Target: DUF4252 domain-containing protein from Pedobacter changchengzhani.

Target sequence: MHFKANLETHKVFYRESRNKVATNNMLKIFQIWLVLVFLSMNSSLHAQDCYKKIEILLRDCRVPIHTLNFHHKRLVIETDSLHSINYSRIIIEPFDHILMDLDYSKIDSLLNRNYIGVEILSTVKSSETYGALYSYMFSDPDGNLYFDRYVIKRCGNMPFLIRYSSILGGNKENFERFELMLNRKD

Starting minibinder: MRDAAEAIRRPRARELFRRIVPEASRQNPRLAEVFRSSSIEEVKSYAEIFVATGLGPDNALLRELLRLLD

Predicted complex (target, then binder):
């Protein structure tokens, strides 16, 4: 009788202890999930604020804005109609590939993917002015000549890839105004 | 259509242009053809972009060419 009563008490205590541990683990997992959701939401709000700051900076530098379109985290500014000799395009997007991670050799590989189907005629990379600067000259299948200028700019802790794209020999003033924007401090 | 070098009247500018073409060819043969087949105004416009970006051949030669074409 005494021996049997001790065994039953031990079993009950062991089961209650296990249930308490299991409940606490589920609560911890849920709390971790809530923190991850909260951090994800805050990152999205910060990105939206950065797009607004970049747009304001473009307007302050008098970069022409003929169209402004936002789609899939990409802000696209066109400085004129598509058929104008003054046409250029500014593309602003989060550089949210897990930063590989300002290793400039890997950034080359990433950017080169944008030139599948065209002929790259010249490239330049510089890490010294206004962040990482990459430039491409290329031709389309019809023989038209273009250049791209890339910069990686940070807004807080979030890196953005900013690309200026134009025909070679296009509007010099548009490019100069874009360059002025790049030289501005936050 | 005549060669861009023949259209450049200043002898020093023409000499610099002729030095630039081989440099462009070593970089990419199509870049050399771009220089040869362009008008003087196109050469100036391309040279300005090249100086600003570094995409072209020797920037020192390009800067000097731009000074002489003005």
């Amino acid at each position: 009788m005494h021996f049997k009563a001790n065994l039953e008490t031990h079993k009950v205590f062991y089961r209650e202890s296990r249930n308490k541990v299991a409940t606490n683990n589920m609560l911890k997992i849920f709390q971790i999930w809530l923190v991850l959701v909260f951090l994800s939401m805050n990152s999205s709000l910060h990105a939206q604020d950065c797009y607004k700051k970049i747009e304001i900076l473009l307007r302050d530098c008098r970069v022409p804005i003929h169209t402004l379109n936002f789609h899939h985290k990409r802000l696209v500014i066109e400085t004129d109609s598509l058929h104008s000799i003054n046409y250029s395009r500014i593309i602003i997007e989060p550089f949210d590939h897990i930063l590989m991670d300002l290793d400039y050799s890997k950034i080359d590989s990433l950017l080169n993917r944008n030139y599948i189907g065209v002929e790259i005629l010249s490239t330049v990379k510089s890490s010294e002015t206004y962040g990482a600067l990459y430039s491409y000259m290329f031709s389309d299948p019809d023989g038209n000549l273009y250049f791209d200028r890339y910069v990686i700019k940070r807004c807080g802790n979030m890196p953005f890839l900013i690309r200026y794209s134009s025909i070679l020999g296009g509007n010099k003033e548009n490019f100069e105004r874009f360059e002025l924007m790049l030289n501005r401090k936050d | 259509m005549r060669d861009a070098a023949e259209a450049i009247r200043r002898p020093r500018a023409r000499e610099l242009f002729r030095r630039i073409v081989p440099e462009a060819s070593r970089q990419n043969p199509r870049l050399a053809e771009v220089f040869r087949s362009s008008s003087i105004e196109e050469v100036k416009s391309y040279a300005e972009i090249f100086v600003a970006t570094g995409l072209g051949p020797d920037n020192a030669l390009l800067r000097e060419l731009l000074r002489l074409l003005d």

All structures and effects on binding below were computed predictions, not measurements.

## Design 1

After Tyr46Trp, Glu48Trp and Gly54Ala, the binder was predicted to hold the target far more loosely than the starting design, which remained the incumbent. Binder Tyr46 had rested against target Leu168 and Gly169, and binder Glu48 had formed a salt bridge with target Lys172. Tryptophan cannot supply that charge, but the variant could not be placed reliably, so the cause stayed open.

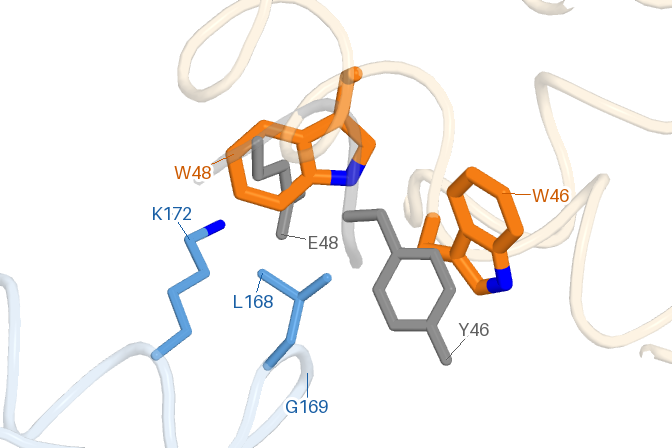
Tyr46Trp and Glu48Trp laid onto the incumbent's pose near target Leu168, Gly169 and Lys172, with old side chains gray, new ones orange and target residues blue. The close-ups each come from a single predicted structure, whose polar contacts are dashed; the description keeps to bonds found in a majority of the models.

## Design 2

Ser45Met was logged next, and predicted affinity worsened sharply. Binder Ser45, in helix 3, had only grazed target Gly169, and with methionine no dependable binding position emerged. The helix probably lay too close to this target loop to admit a long side chain.

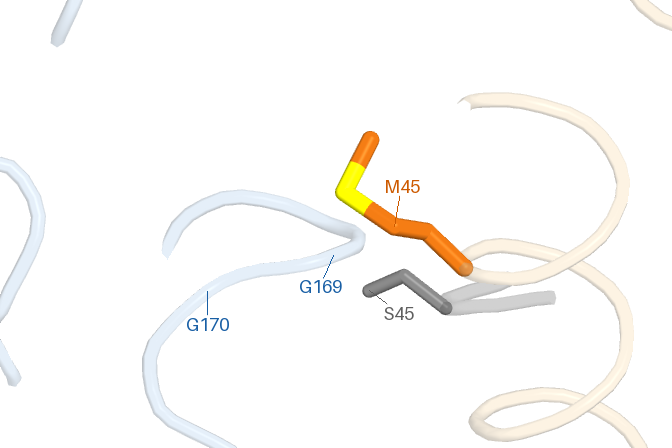
Ser45Met beside target Gly169 and Gly170.

## Design 3

With Asn28Gln, Leu31Phe and Leu55Phe in place, the modelled binder bound more loosely. Its Gln28 gained a hydrogen bond to the backbone of target Leu121, and its Phe31 reached target Ser122. However, Ser122 lost its hydrogen bonds to binder Gln27 and the backbone at position 55, and binder Glu48 approached the like-charged target Glu176. These costs may have outweighed the gains.

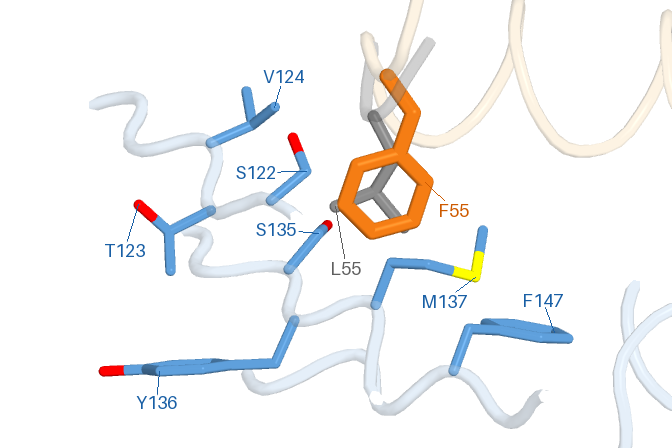
Leu55Phe among target Ser122, Val124, Tyr136 and Met137.

## Design 4

Once Ile49Phe, Ala52Phe and Thr53Leu were introduced, the computed interaction weakened greatly. Binder Ile49 and Thr53 had shared target Phe147, while also touching target Leu168 and Phe175, respectively. Enlarging three neighbouring side chains may have overfilled this hydrophobic patch, though there was no trustworthy complex to confirm it.

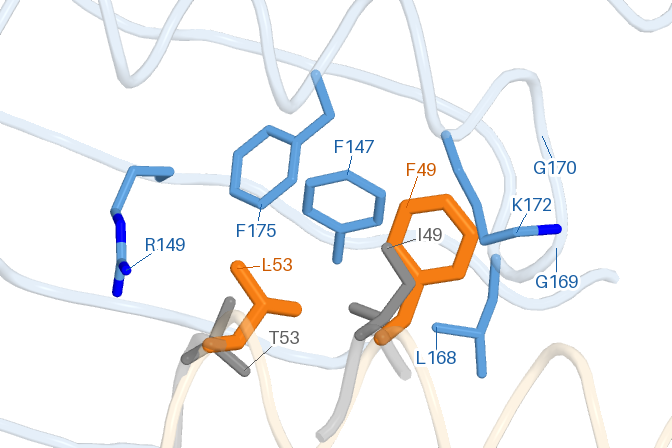
Ile49Phe and Thr53Leu near target Phe147, Leu168 and Phe175.

## Design 5

The Tyr46Trp, Ile49Leu and Leu55Gln variant was predicted to be a much weaker binder than the incumbent, and its placement was uncertain. Binder Leu55 had lain across the target's strands at Ser122, Thr123 and Ser135 to Met137. Polar glutamine may have suited that surface poorly, but its effect could not be separated from the others.

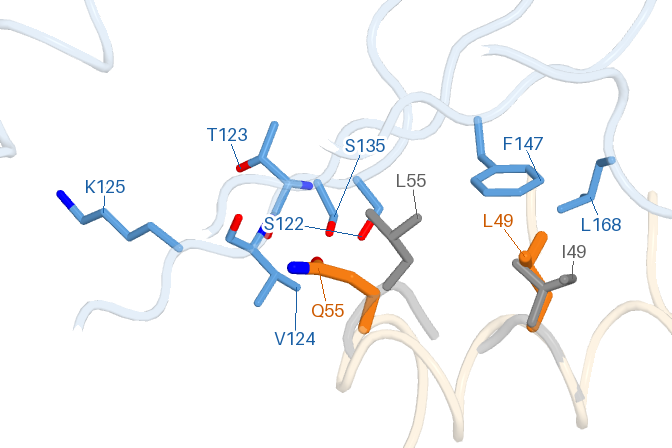
Leu55Gln and Ile49Leu laid onto the incumbent's pose near target Ser122, Ser135, Phe147 and Leu168.

## Design 6

After Leu31His, Ser45Thr and Tyr46Trp, the binder's expected hold was far looser than the incumbent's. Histidine replaced a leucine that had touched target Met137, while the other substitutions added bulk at positions facing target Gly169. Either polarity or crowding could have hurt; the prediction did not settle on a bound arrangement.

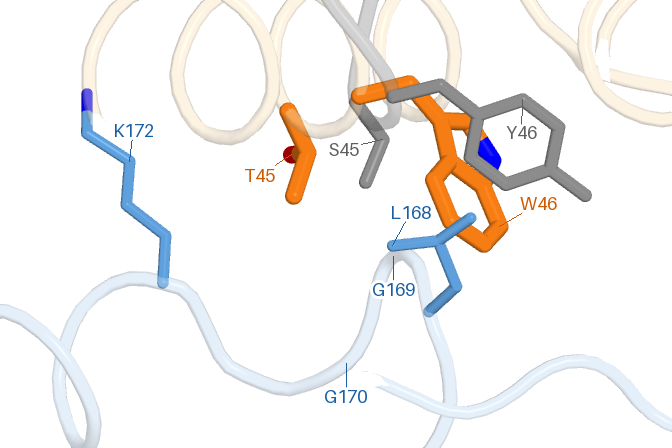
Tyr46Trp and Ser45Thr beside target Leu168, Gly169, Gly170 and Lys172.

## Design 7

Leu55His was logged alone, and computed affinity worsened. Histidine kept leucine's packing partners, hydrogen-bonded to target Ser122 and reached target Val124, while binder Leu31 lost touch with target Met137. Partly burying a polar ring may have cost more than the added contact returned, so leucine stayed.

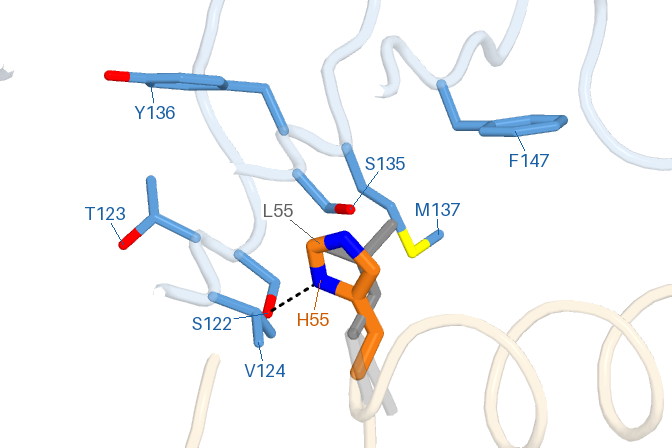
Leu55His among target Ser122, Val124, Ser135 and Met137.

## Design 8

With Leu31Trp, Ile49Trp and Thr53Trp in place, the binder was predicted to bind far more loosely. The original side chains had fitted against target Met137, Phe147, Leu168 and Phe175. No convincing complex formed in the model, suggesting that this surface, although hydrophobic, lacked room for three indole rings at once.

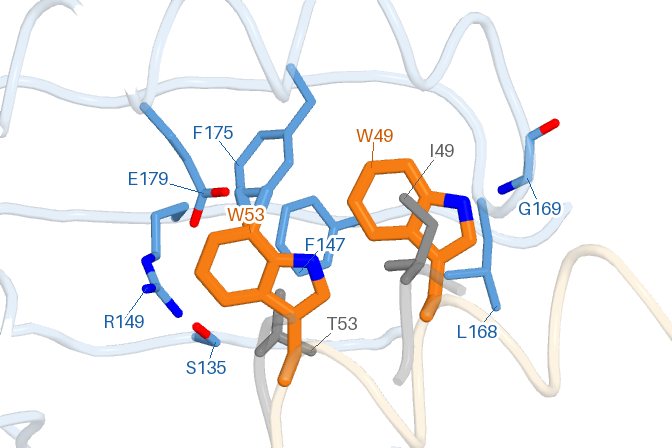
Thr53Trp and Ile49Trp near target Phe147, Arg149, Leu168 and Phe175.

## Design 9

Once Arg10Ser, Ile49Gly and Ala52Arg were introduced, the modelled interaction weakened. Binder position 10 had no lasting target contact in either form. Gly49 gave up isoleucine's packing against target Phe147 and only brushed target Leu168, while binder Arg52 met target Phe175 and hydrogen-bonded to the backbone of target Gly170. The lost hydrophobic packing was a plausible cause, though not isolated.

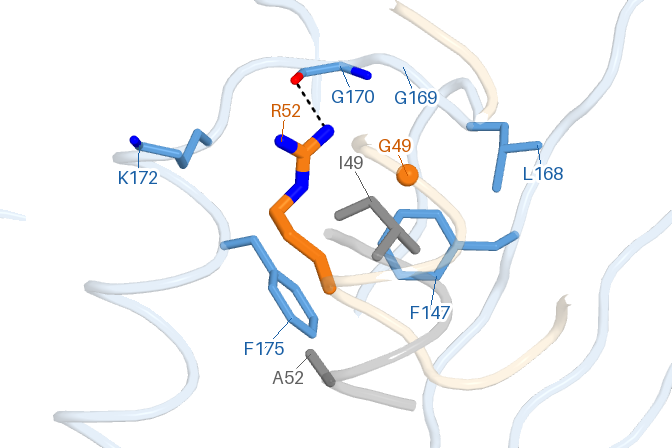
Ala52Arg and Ile49Gly near target Phe147, Leu168, Gly170 and Phe175.

## Design 10

The Tyr46Asn, Phe50His and Leu55Met variant was computed to be a far weaker binder, leaving the starting design as the incumbent. Binder Phe50 had bridged target Met137 and Leu168, and binder Tyr46 had also covered Leu168. Smaller, more polar replacements probably eroded that cover, but the new contacts could not be determined reliably.

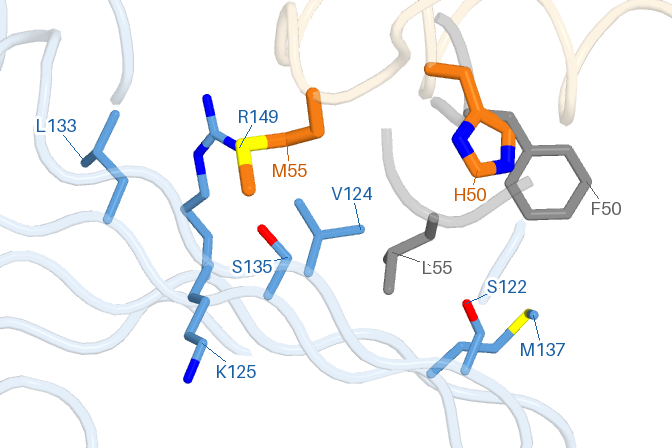
Leu55Met and Phe50His laid onto the incumbent's pose near target Ser122, Val124, Ser135 and Met137.

## Design 11

After Ala52Arg alone, the binder was predicted to hold the target more tightly, and it became the incumbent. Alanine had offered only a backbone hydrogen bond to target Arg149. Arginine lay along the target's helix at Phe175 and Glu176 and formed salt bridges with Glu176 and Glu179. Its long aliphatic stem and positive tip appeared well matched to an aromatic ring flanked by acids. This pointed to the other substitutions, most likely Ile49Gly, as the problem in design 9.

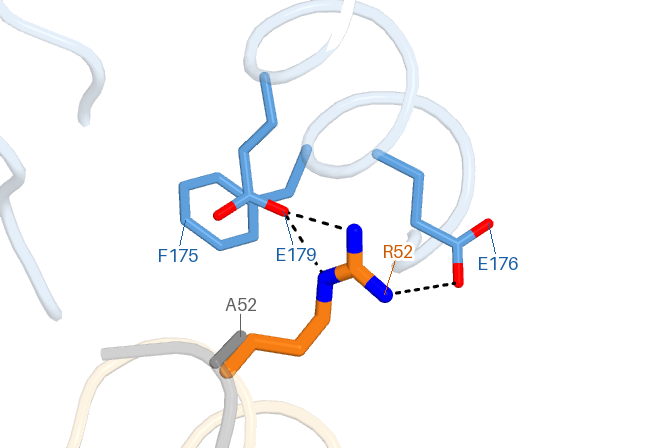
Ala52Arg beside target Phe175, Glu176 and Glu179.

## Design 12

Ala5Leu, Val34Ile and Glu42Arg were logged on top of Ala52Arg. Predicted affinity improved, and all three were carried forward. Binder Ile34 touched target Leu145 as valine had, and binder Asn28 gained a hydrogen bond to the backbone of target Leu121. Binder positions 5 and 42 made no consistent target contact. Isoleucine may have fitted more snugly, but no single substitution could be credited.

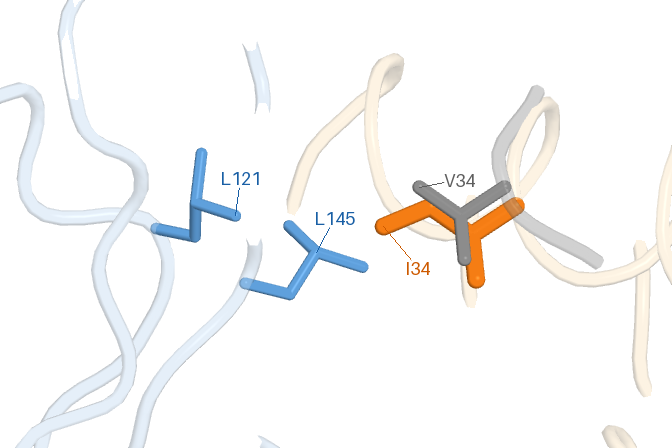
Val34Ile near target Leu121 and Leu145.

## Design 13

With Leu62Val in place, the modelled binder bound about as before, so the incumbent kept leucine. Neither side chain engaged the target from this position in helix 4. Hydrogen bonds from binder Gln27, Asn28 and Leu55 to target Leu121 or Ser122 disappeared, while the backbone of binder Gly56 gained one to Ser122. The exact bonding pattern along this strand therefore seemed adaptable.

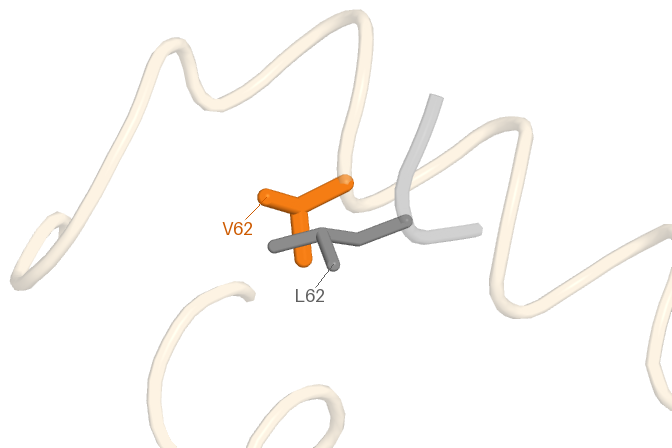
Leu62Val, with no target residue near enough to be drawn.

## Design 14

Once Tyr46Met, Glu48Met and Gly54Phe were introduced, the predicted interaction weakened greatly, and the incumbent stood. Binder Phe54 spread over the target's strands, including Val124, Met137 and Phe147, where glycine had hardly made contact. But binder Met48 could not keep the salt bridge to target Lys172, and Met46 lost tyrosine's contact with target Leu145. Binder Phe50 also came off target Leu168, and binder Arg52 stopped packing against target Phe175 and Glu176. The broad new contact apparently did not repay these losses along helix 3.

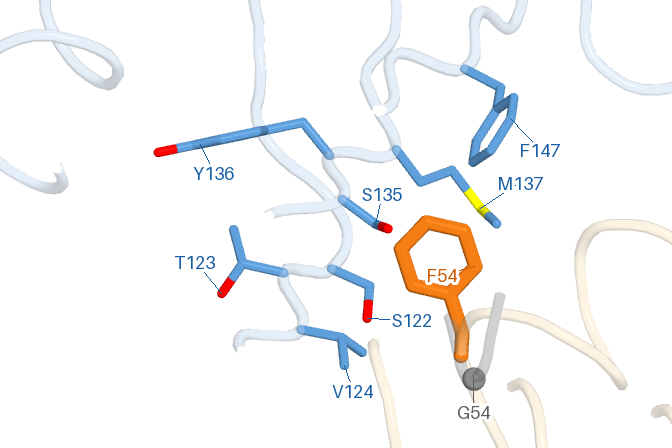
Gly54Phe among target Ser122, Val124, Met137 and Phe147.

## Design 15

The Arg2Pro, Gln27Arg and Ser45Ala variant was predicted to be a stronger binder than the incumbent, and replaced it. Binder Arg27 kept glutamine's hydrogen bond to target Ser122, binder Ala45 sat against target Gly169 as the incumbent's serine had, and position 2 stayed out of the interface. The contacts did not explain the gain, although alanine fitted the idea of limited room at position 45.

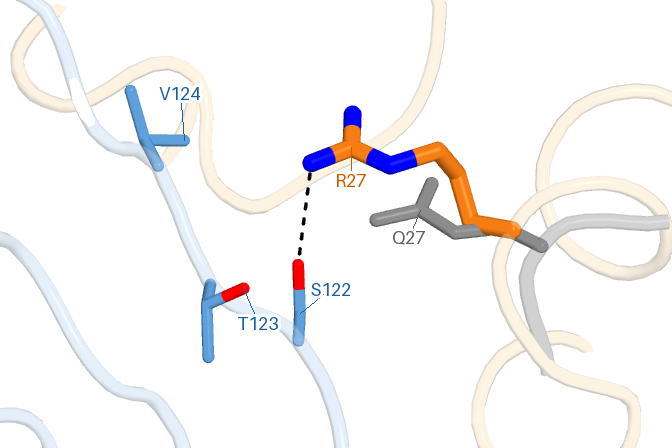
Gln27Arg beside target Ser122, Thr123 and Val124.

## Design 16

After Ile49Gly, Asn59Pro and Arg67Glu, the binder's computed hold was far looser than the incumbent's, and none was kept. Removing the isoleucine again cost the packing against target Phe147 and Leu168. The binder shifted: its Ala45 and Tyr46 left target Gly169, while its Arg30 and Ile34 picked up target Pro141 and Gly143. Binder positions 59 and 67 lay outside the interface, making Ile49Gly the likeliest cause, though proline could also have disturbed helix 4.

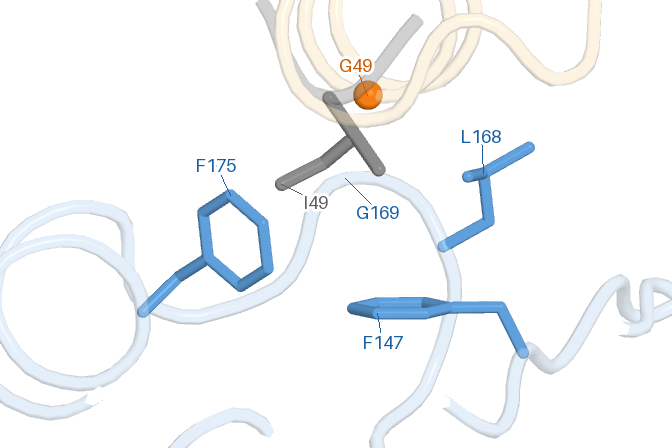
Ile49Gly near target Phe147, Leu168, Gly169 and Phe175.

## Overall best

Design 15 was the best, with predicted binding far better than the start's. It carried Arg2Pro, Ala5Leu, Gln27Arg, Val34Ile, Glu42Arg, Ser45Ala and Ala52Arg, and its interface was modelled with confidence.

Final sequence: MPDALEAIRRPRARELFRRIVPEASRRNPRLAEIFRSSSIERVKAYAEIFVRTGLGPDNALLRELLRLLD

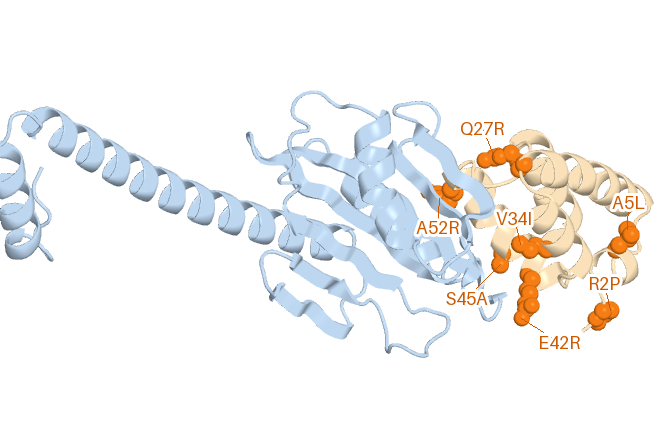
The whole final complex, with the target pale blue, the binder pale orange and side chains that differ from the start as orange spheres.

## What the target wants

The predictions favored a closely fitted, mostly hydrophobic centre. On helix 3, binder Tyr46, Ile49, Phe50 and Thr53 covered target Met137, Leu145, Phe147, Leu168 and Phe175. The binder's aliphatic Leu31 and Ile34 supported them from helix 2, and its Leu55 lay across the target's strands, where no variant with another residue did as well. Position 45 seemed to need a small side chain opposite target Gly169.

Around that centre, they favored complementary charges: binder Arg30 with target Glu119, binder Glu48 with target Lys172, and binder Arg52 with target Glu176 and Glu179. Ala52Arg was the only substitution to improve predicted binding when tested alone. Polar side chains at binder positions 27 and 28 supplied hydrogen bonds to target Ser122 and Leu121.

The clearest things to avoid were methionine at binder position 45 and histidine at 55, each tested alone. Combined substitutions also argued, less directly, against glycine at 49, several bulky replacements in the centre, polar replacements for its hydrophobic residues, and giving up the acid at 48.